Engineer: The target is the putative RNA binding protein YcfA (HicA-like mRNA interferase family) from Alphaproteobacteria: MRIYLHPILALAQRRAYLYAHNHTGAPRVETNSRKIIKRLEQDGFVLVKVTGSHHKFRKGDRTVTIPHPKKDLPLGTVRNIHKQAGWL

The starting antibody Fv, with heavy (HC) and light (LC) chains each numbered sequentially, is: VH: EVQLVESGGGLVQPGGSLRLSCAASGYDFNLGYMHWVRQAPGKGLEWVGMISIKFGSTRFNPNFKDRFTISADTSKNTAYLQMNSLRAEDTAVYYCATRSRGEPGLAYWGQGTLVTVSS VL: DIQMTQSPSSLSASVGDRVTITCKSSQSLTSSSDGKNGLAWYQQKPGKAPKLLIYWASSLQSGVPSRFSGSGSGTDFTLTISSLQPEDFATYYCQQFWGAPWTFGQGTKVEIK

Here is the predicted structure of the unmutated complex.
């Protein structure tokens, strides 16, 4: 029986997930929406639209949508935000 | 009516410091971005930096990062540009500017305040 | 940094003339996701703050006369004044908002004959 690694997990994305749950001193992925937005803005993203809780940010070719305020975003949502922002 | 009013410009010696203020009214200051843009006499426009009022983050033109800081006081609807270690080439009219809600481009500008750095 | 280069540096024209100012960026300002261009145009009269004319390269700011228009994509952009008026004596700047630091062109001075 052959065991396959999940093909959609890029090495960088897998590292982001592992770091978010690592209890042994590896960097944690930030899950707080306010702190993620601060990082987006430091990276040059600018808020362009708010629809309900959804905040849309734009930098060049990239758009990122993030729910706010959220104390702890689901890790799947955070991974998608990192992908949209080009942070992989 | 959106209004931006700069103040705090004046004559300062090289190596000195100056804090400029930008008082804002007529829009929700807490949801906006505030930019500082300067113009040396007879020269073009140069972006200095910006602050996200809601989230507190700042971005700077690298030419000013170590000498200038941008802050805001939401209770006063006022943004600040702190300028340190001033040089003759910092002589300029300093503008604060902001965009319309949800649209890019700096739609609203103050009248500007003149900073002269001279001994 | 994204460099913005305007042409010409200055021009003289008569009332009623069609005036064209160009702006070139050192990299594309066009988003592949929505086709929007991260470019704005400003007018500045002596002793006054700049006034926004055009954003997204072609969207006319509220209150700006319809004789002003913007066009272009990629690295090449144009501001057009279809029929120059006496109050259009000013310096015009393009500005990219693709990425920080936001940068301006060097300006184009328009003089009325």
């Amino acid at each position: 029986m052959r065991i396959y690694l999940h093909p959609i997990l890029a090495l960088a994305q897998r590292r982001a997930y592992l770091y978010a749950h690592n209890h042994t001193g590896a960097p944690r992925v930030e899950t707080n929406s306010r702190k993620i937005i601060k990082r987006l803005e430091q990276d040059g993203f600018v808020l362009v639209k708010v629809t309900g809780s959804h905040h849309k940010f734009r930098k060049g070719d990239r758009t990122v949508t993030i729910p706010h305020p959220k104390k702890d975003l689901p890790l799947g949502t955070v991974r998608n935000i990192h992908k949209q922002a080009g942070w992989l | 009516e959106v209004q931006l009013v700069e103040s705090g410009g004046g004559l300062v010696q090289p190596g000195g410091s100056l804090r400029l203020s930008c008082a804002a009214s007529g829009y929700d200051f807490n949801l906006g971005y505030m930019h500082w843009v300067r113009q040396a006499p007879g020269k073009g426009l140069e972006w200095v930096g910006m602050i996200s009022i809601k989230f507190g983050s700042t971005r700077f033109n690298p030419n000013f990062k170590d000498r200038f800081t941008i802050s805001a006081d939401t209770s006063k609807n006022t943004a600040y540009l702190q300028m340190n270690s001033l040089r003759a080439e910092d002589t300029a009219v300093y503008y604060c500017a902001t965009r319309s809600r949800g649209e890019p481009g700096l739609a609203y500008w103050g009248q500007g305040t003149l900073v002269t750095v001279s001994s | 940094d994204i460099q913005m280069t305007q042409s010409p540096s200055s021009l003289s024209a008569s009332v009623g003339d069609r005036v064209t100012i160009t702006c070139k960026s050192s990299q594309s300002l066009t988003s592949s996701s929505d086709g929007k261009n991260g470019l704005a145009w400003y007018q500045q009269k002596p002793g006054k703050a700049p006034k926004l004319l055009i954003y997204w390269a072609s969207s006319l700011q509220s209150g700006v006369p319809s004789r002003f228009s913007g066009s272009g994509s990629g690295t090449d952009f144009t501001l057009t004044i279809s029929s120059l008026q006496p109050e259009d004596f000013a310096t015009y700047y393009c500005q990219q908002f693709w990425g920080a630091p936001w940068t301006f062109g060097q300006g184009t001075k328009v003089e009325i004959k």

Analyst: All structures and binding outcomes here are predictions, with no measurements behind them.

Engineer: What happens with HC Phe55 to Met and LC Ser31 to Arg?

Analyst: Predicted affinity falls sharply. In the starting design, our baseline, Phe55 in CDR-H2 rests against target Arg34, Ile37, Glu41 and His68, while Ser31 in CDR-L1 hydrogen-bonds to target Arg58. The variant has no reliable pose, so lost aromatic packing and repulsion between arginines are only possible explanations.

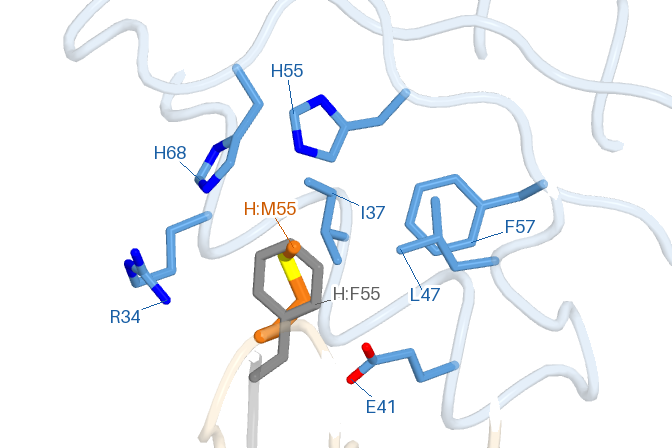
HC Phe55 to Met, old side chain gray and new orange, with target residues including Arg34, Ile37, Glu41 and His68 in blue. Throughout, dashed lines are the polar contacts of just the one model drawn; the text counts only contacts that most of the models share.

Engineer: And HC Ser52 to Asn with HC Phe55 to Gln?

Analyst: This ranks lower. It replaces both the ring and a CDR-H2 hydroxyl that bonds to target Glu41. Either loss could matter, and the new amides cannot be placed with confidence.

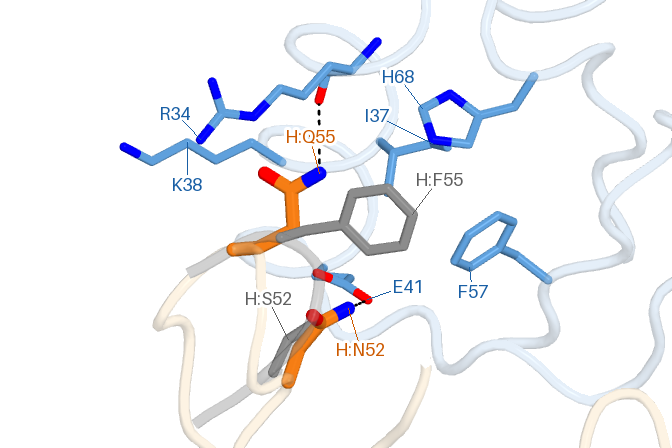
HC Ser52 to Asn and Phe55 to Gln, near target Arg34, Ile37 and Glu41.

Engineer: What about LC Ser31 to Val alone?

Analyst: Computed binding goes down. Valine cannot make serine's hydrogen bond to target Arg58. A branched, nonpolar group may suit this polar spot poorly, though the pose is uncertain.

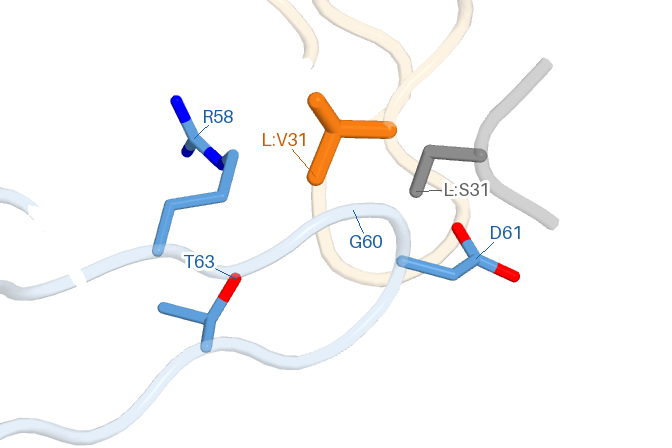
LC Ser31 to Val, near target Arg58 and Asp61.

Engineer: How does HC Tyr33 to His with HC Arg59 to Tyr fare?

Analyst: It ranks far lower, with no dependable pose. Tyr33 in CDR-H1 lies against target Glu41, Val46 and Leu47, hydrogen-bonding to Glu41 and the Leu47 backbone. HC Arg59 bonds to the backbone of target Gln42. Histidine probably lacks tyrosine's reach, but either mutation could be responsible.

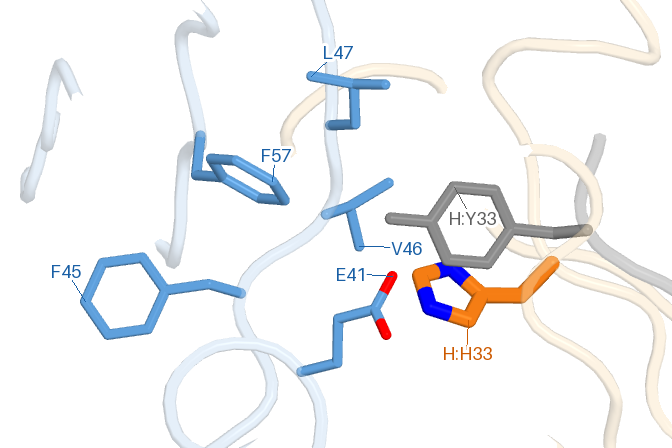
HC Tyr33 to His, beside target Glu41, Val46 and Leu47.

Engineer: What comes of HC Ser52 to Arg with LC Lys36 to Glu?

Analyst: Predicted affinity decreases, despite new salt bridges. HC Arg52 pairs with target Glu41, and LC Glu36 with target Lys49 and Lys56, whereas the old lysine only grazes target Arg58. However, HC Tyr33, Lys54 and Phe55 each lose a contact, suggesting that the bulky arginine disturbs its neighbours.

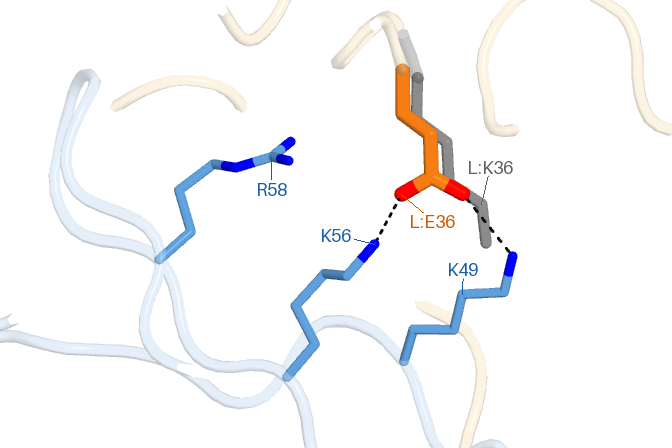
LC Lys36 to Glu near target Lys49, Lys56 and Arg58, with the old binder overlaid on the new pose.

Engineer: And HC Tyr33 to Lys plus HC Thr58 to Ser?

Analyst: Computed binding goes down steeply. HC Thr58 only brushes target Gln42, so losing the tyrosine's packing and hydrogen bonds is the likelier cause, although no trustworthy pose supports that inference.

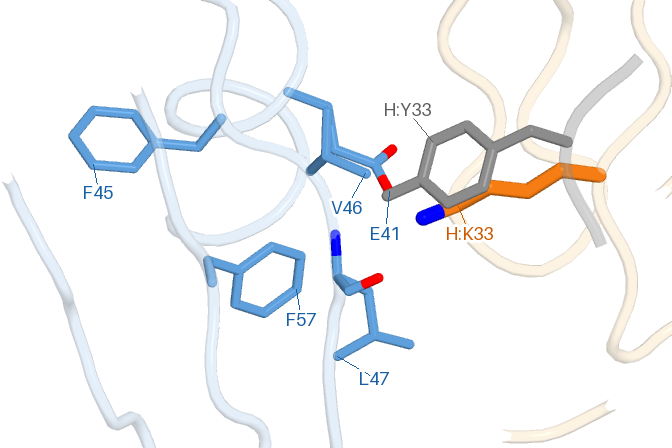
HC Tyr33 to Lys, beside target Glu41, Val46 and Leu47.

Engineer: What does HC Ser57 to His do?

Analyst: The ranking is about level, so the baseline stays. This CDR-H2 position gives up its hydrogen bond to target Glu41 and spreads across target Lys38, Glu41 and Gln42. Broader packing may offset the lost bond, though contacts also shift elsewhere.

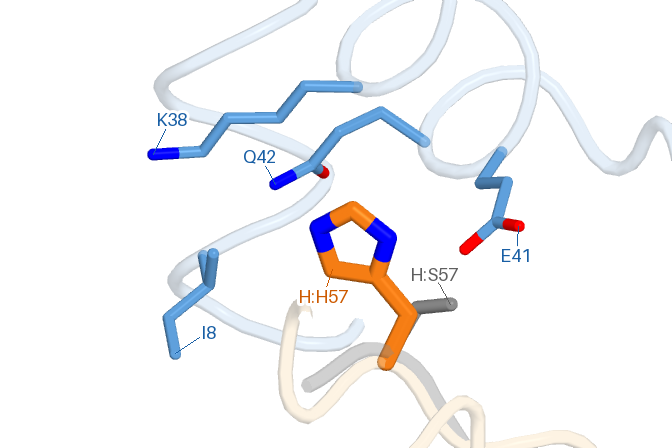
HC Ser57 to His near target Lys38, Glu41 and Gln42, with the old binder overlaid on the new pose.

Engineer: How about HC Arg101 to Asn?

Analyst: Predicted affinity rises, and this becomes the baseline. Neither residue at this CDR-H3 position touches the target consistently, so the contacts do not explain the gain.

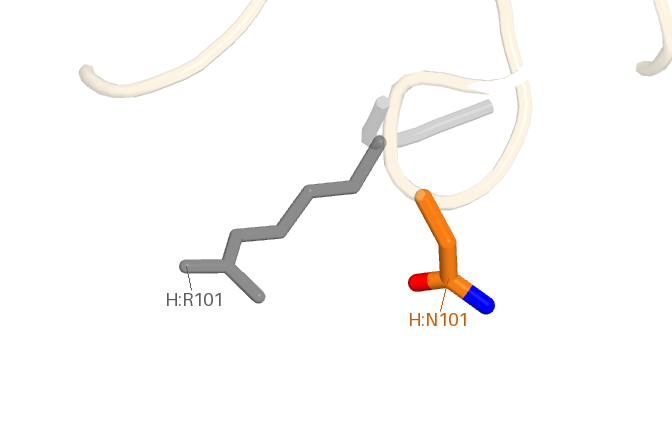
HC Arg101 to Asn, with no target residue close enough to draw.

Engineer: What follows from HC Ser57 to Gly with HC Arg99 to Met?

Analyst: The variant ranks far below the new baseline. Glycine loses the hydrogen bond to target Glu41, and methionine loses the one from CDR-H3 to the backbone of target Leu47. Neither has a side-chain donor, and their effects cannot be separated.

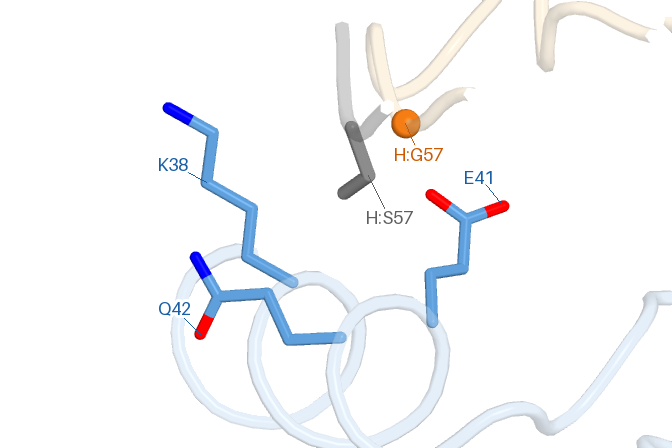
HC Ser57 to Gly, near target Lys38, Glu41 and Gln42.

Engineer: And HC Ser57 to Thr with LC Ala100 to Leu?

Analyst: Computed binding goes up, and both join the baseline. Threonine keeps the hydrogen bond to target Glu41 and also leans on target Gln42. In CDR-L3, leucine reaches target Gly44 and Val46, where alanine has no stable contact, although LC Trp102 loses its packing on that valine. Both add nonpolar surface, so either could help.

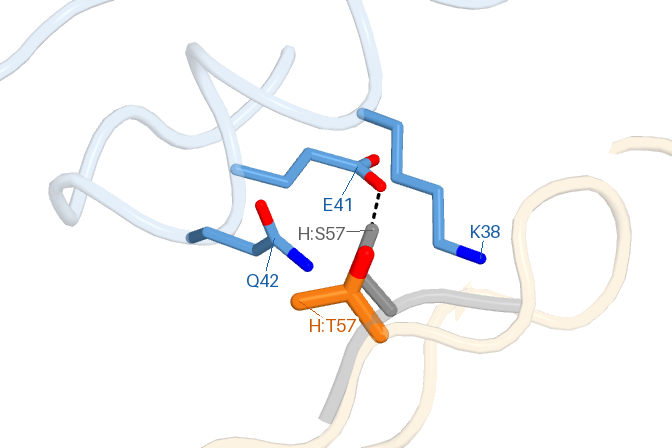
HC Ser57 to Thr, near target Lys38, Glu41 and Gln42.

Engineer: What about HC Gly56 to Asp with LC Ser31 to Tyr?

Analyst: Predicted affinity falls. HC Asp56 gains a hydrogen bond from its backbone to target Lys38. LC Tyr31 trades serine's bond, now to the backbone of target Asp61, for packing against target Arg58. LC Asp34 also loses a salt bridge to target Lys56, which may contribute.

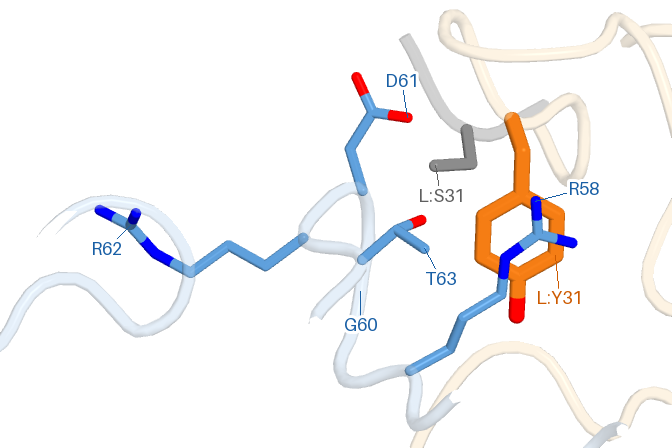
LC Ser31 to Tyr, near target Arg58 and Asp61.

Engineer: How does LC Leu100 to Phe compare?

Analyst: It ranks lower. Both side chains cover target Gly44 and Val46, but with phenylalanine, LC Trp98 no longer rests on target Asp61. The larger, rigid ring may fit less comfortably.

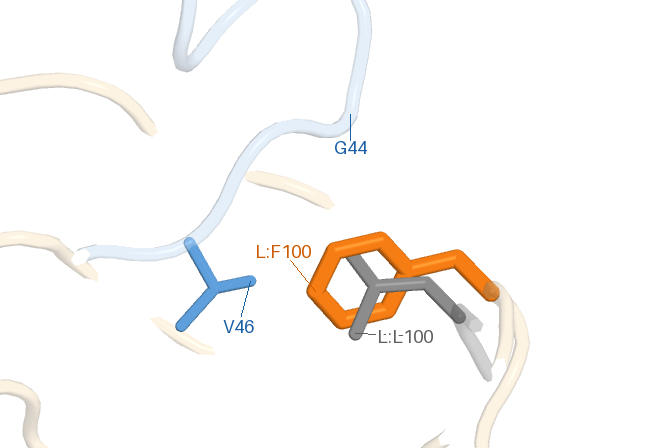
LC Leu100 to Phe, beside target Gly44 and Val46.

Engineer: And HC Gly56 to Asp by itself?

Analyst: Computed binding is essentially unchanged, so glycine stays. The backbone bond to target Lys38 appears again, while some CDR-L1 hydrogen bonds disappear. This implicates LC Tyr31, alone or in combination, in the earlier pair's decline.

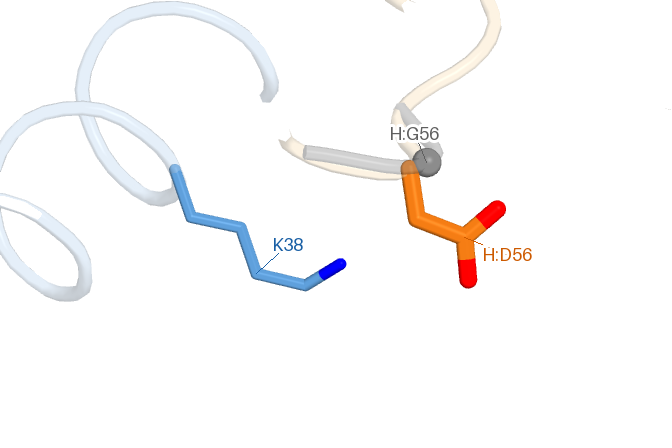
HC Gly56 to Asp, beside target Lys38.

Engineer: What happens with HC Pro104 to Ile and LC Gly99 to Ile?

Analyst: Predicted affinity increases, and both enter the baseline. Ile104 in CDR-H3 settles against target Val48, which proline only skims. Ile99 in CDR-L3 just reaches target Gly60, where glycine has no lasting contact. Added hydrophobic packing or altered loop shape may outweigh the CDR-L1 hydrogen bonds lost to target Asp61 and Thr63.

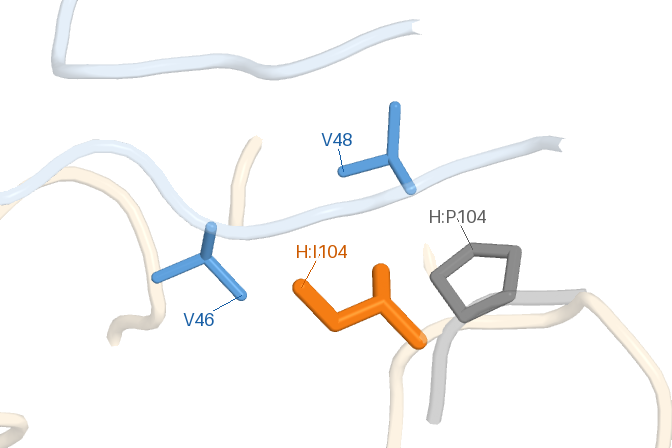
HC Pro104 to Ile, near target Val46 and Val48.

Engineer: How about HC Ile53 to Val with HC Ile104 to Pro?

Analyst: It ranks about the same, and the baseline holds. Neither residue at HC position 53 steadily contacts the target. Restoring proline removes the packing on target Val48, while LC Trp102 regains target Val46. This hints that LC Ile99 matters in the previous gain, though no variant isolates it.

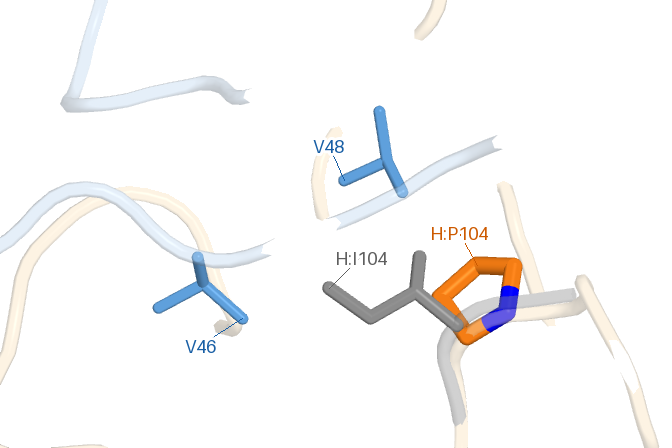
HC Ile104 to Pro, near target Val46 and Val48.

Engineer: And HC Leu31 to Lys with LC Ser31 to Tyr?

Analyst: Predicted affinity hardly moves, and neither is kept. HC position 31 has no persistent contact either way. LC Tyr31 lies against target Arg58 and Asp61, which serine scarcely reaches in this baseline. Tyrosine may be tolerated here because serine no longer has a bond to lose.

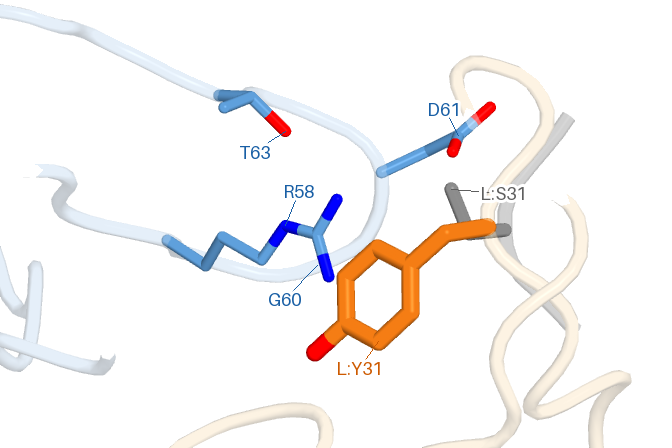
LC Ser31 to Tyr, near target Arg58, Gly60 and Asp61.

Engineer: Which design ranks highest overall?

Analyst: The one combining HC Ser57 to Thr, Arg101 to Asn and Pro104 to Ile with LC Gly99 to Ile and Ala100 to Leu. It ranks far above the start, with a confidently predicted interface: VH: EVQLVESGGGLVQPGGSLRLSCAASGYDFNLGYMHWVRQAPGKGLEWVGMISIKFGTTRFNPNFKDRFTISADTSKNTAYLQMNSLRAEDTAVYYCATRSNGEIGLAYWGQGTLVTVSS VL: DIQMTQSPSSLSASVGDRVTITCKSSQSLTSSSDGKNGLAWYQQKPGKAPKLLIYWASSLQSGVPSRFSGSGSGTDFTLTISSLQPEDFATYYCQQFWILPWTFGQGTKVEIK

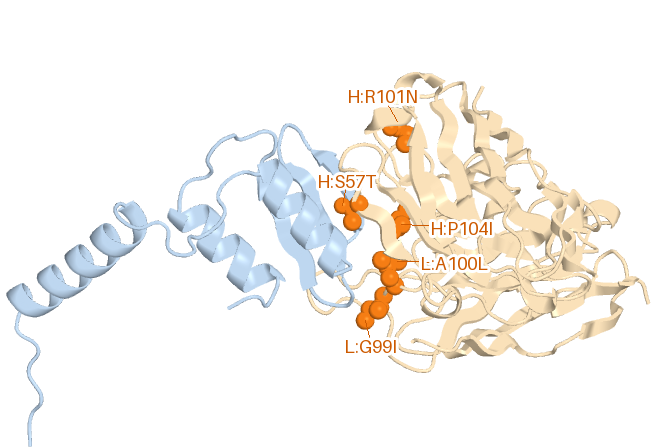
The final complex, with the target pale blue, the binder pale orange and side chains that differ from the start as orange spheres.

Engineer: What does this target want from a binder?

Analyst: The predictions favor hydroxyls around target Glu41, from HC Tyr33, Ser52 and Thr57, with aromatic packing from HC Tyr33 and Phe55. HC Arg59 and Arg99 donate hydrogen bonds to the target backbone. Aliphatic side chains suit the target's Gly44 to Val48 stretch, through LC Leu100 and the apparently replaceable HC Ile104. Polar LC Ser32, acidic LC Asp34 and aromatic LC Trp56 and Trp98 hold the target's Lys56 to Asp61 segment. HC Asn101 is favored without any steady contact.

The predictions argue against valine at LC position 31 and phenylalanine at LC position 100. They also disfavor replacing HC Tyr33, Ser52, Phe55, Arg59 or Arg99, though that evidence comes from paired mutations. New salt bridges or hydrogen bonds need not raise predicted affinity when existing contacts are lost along the way.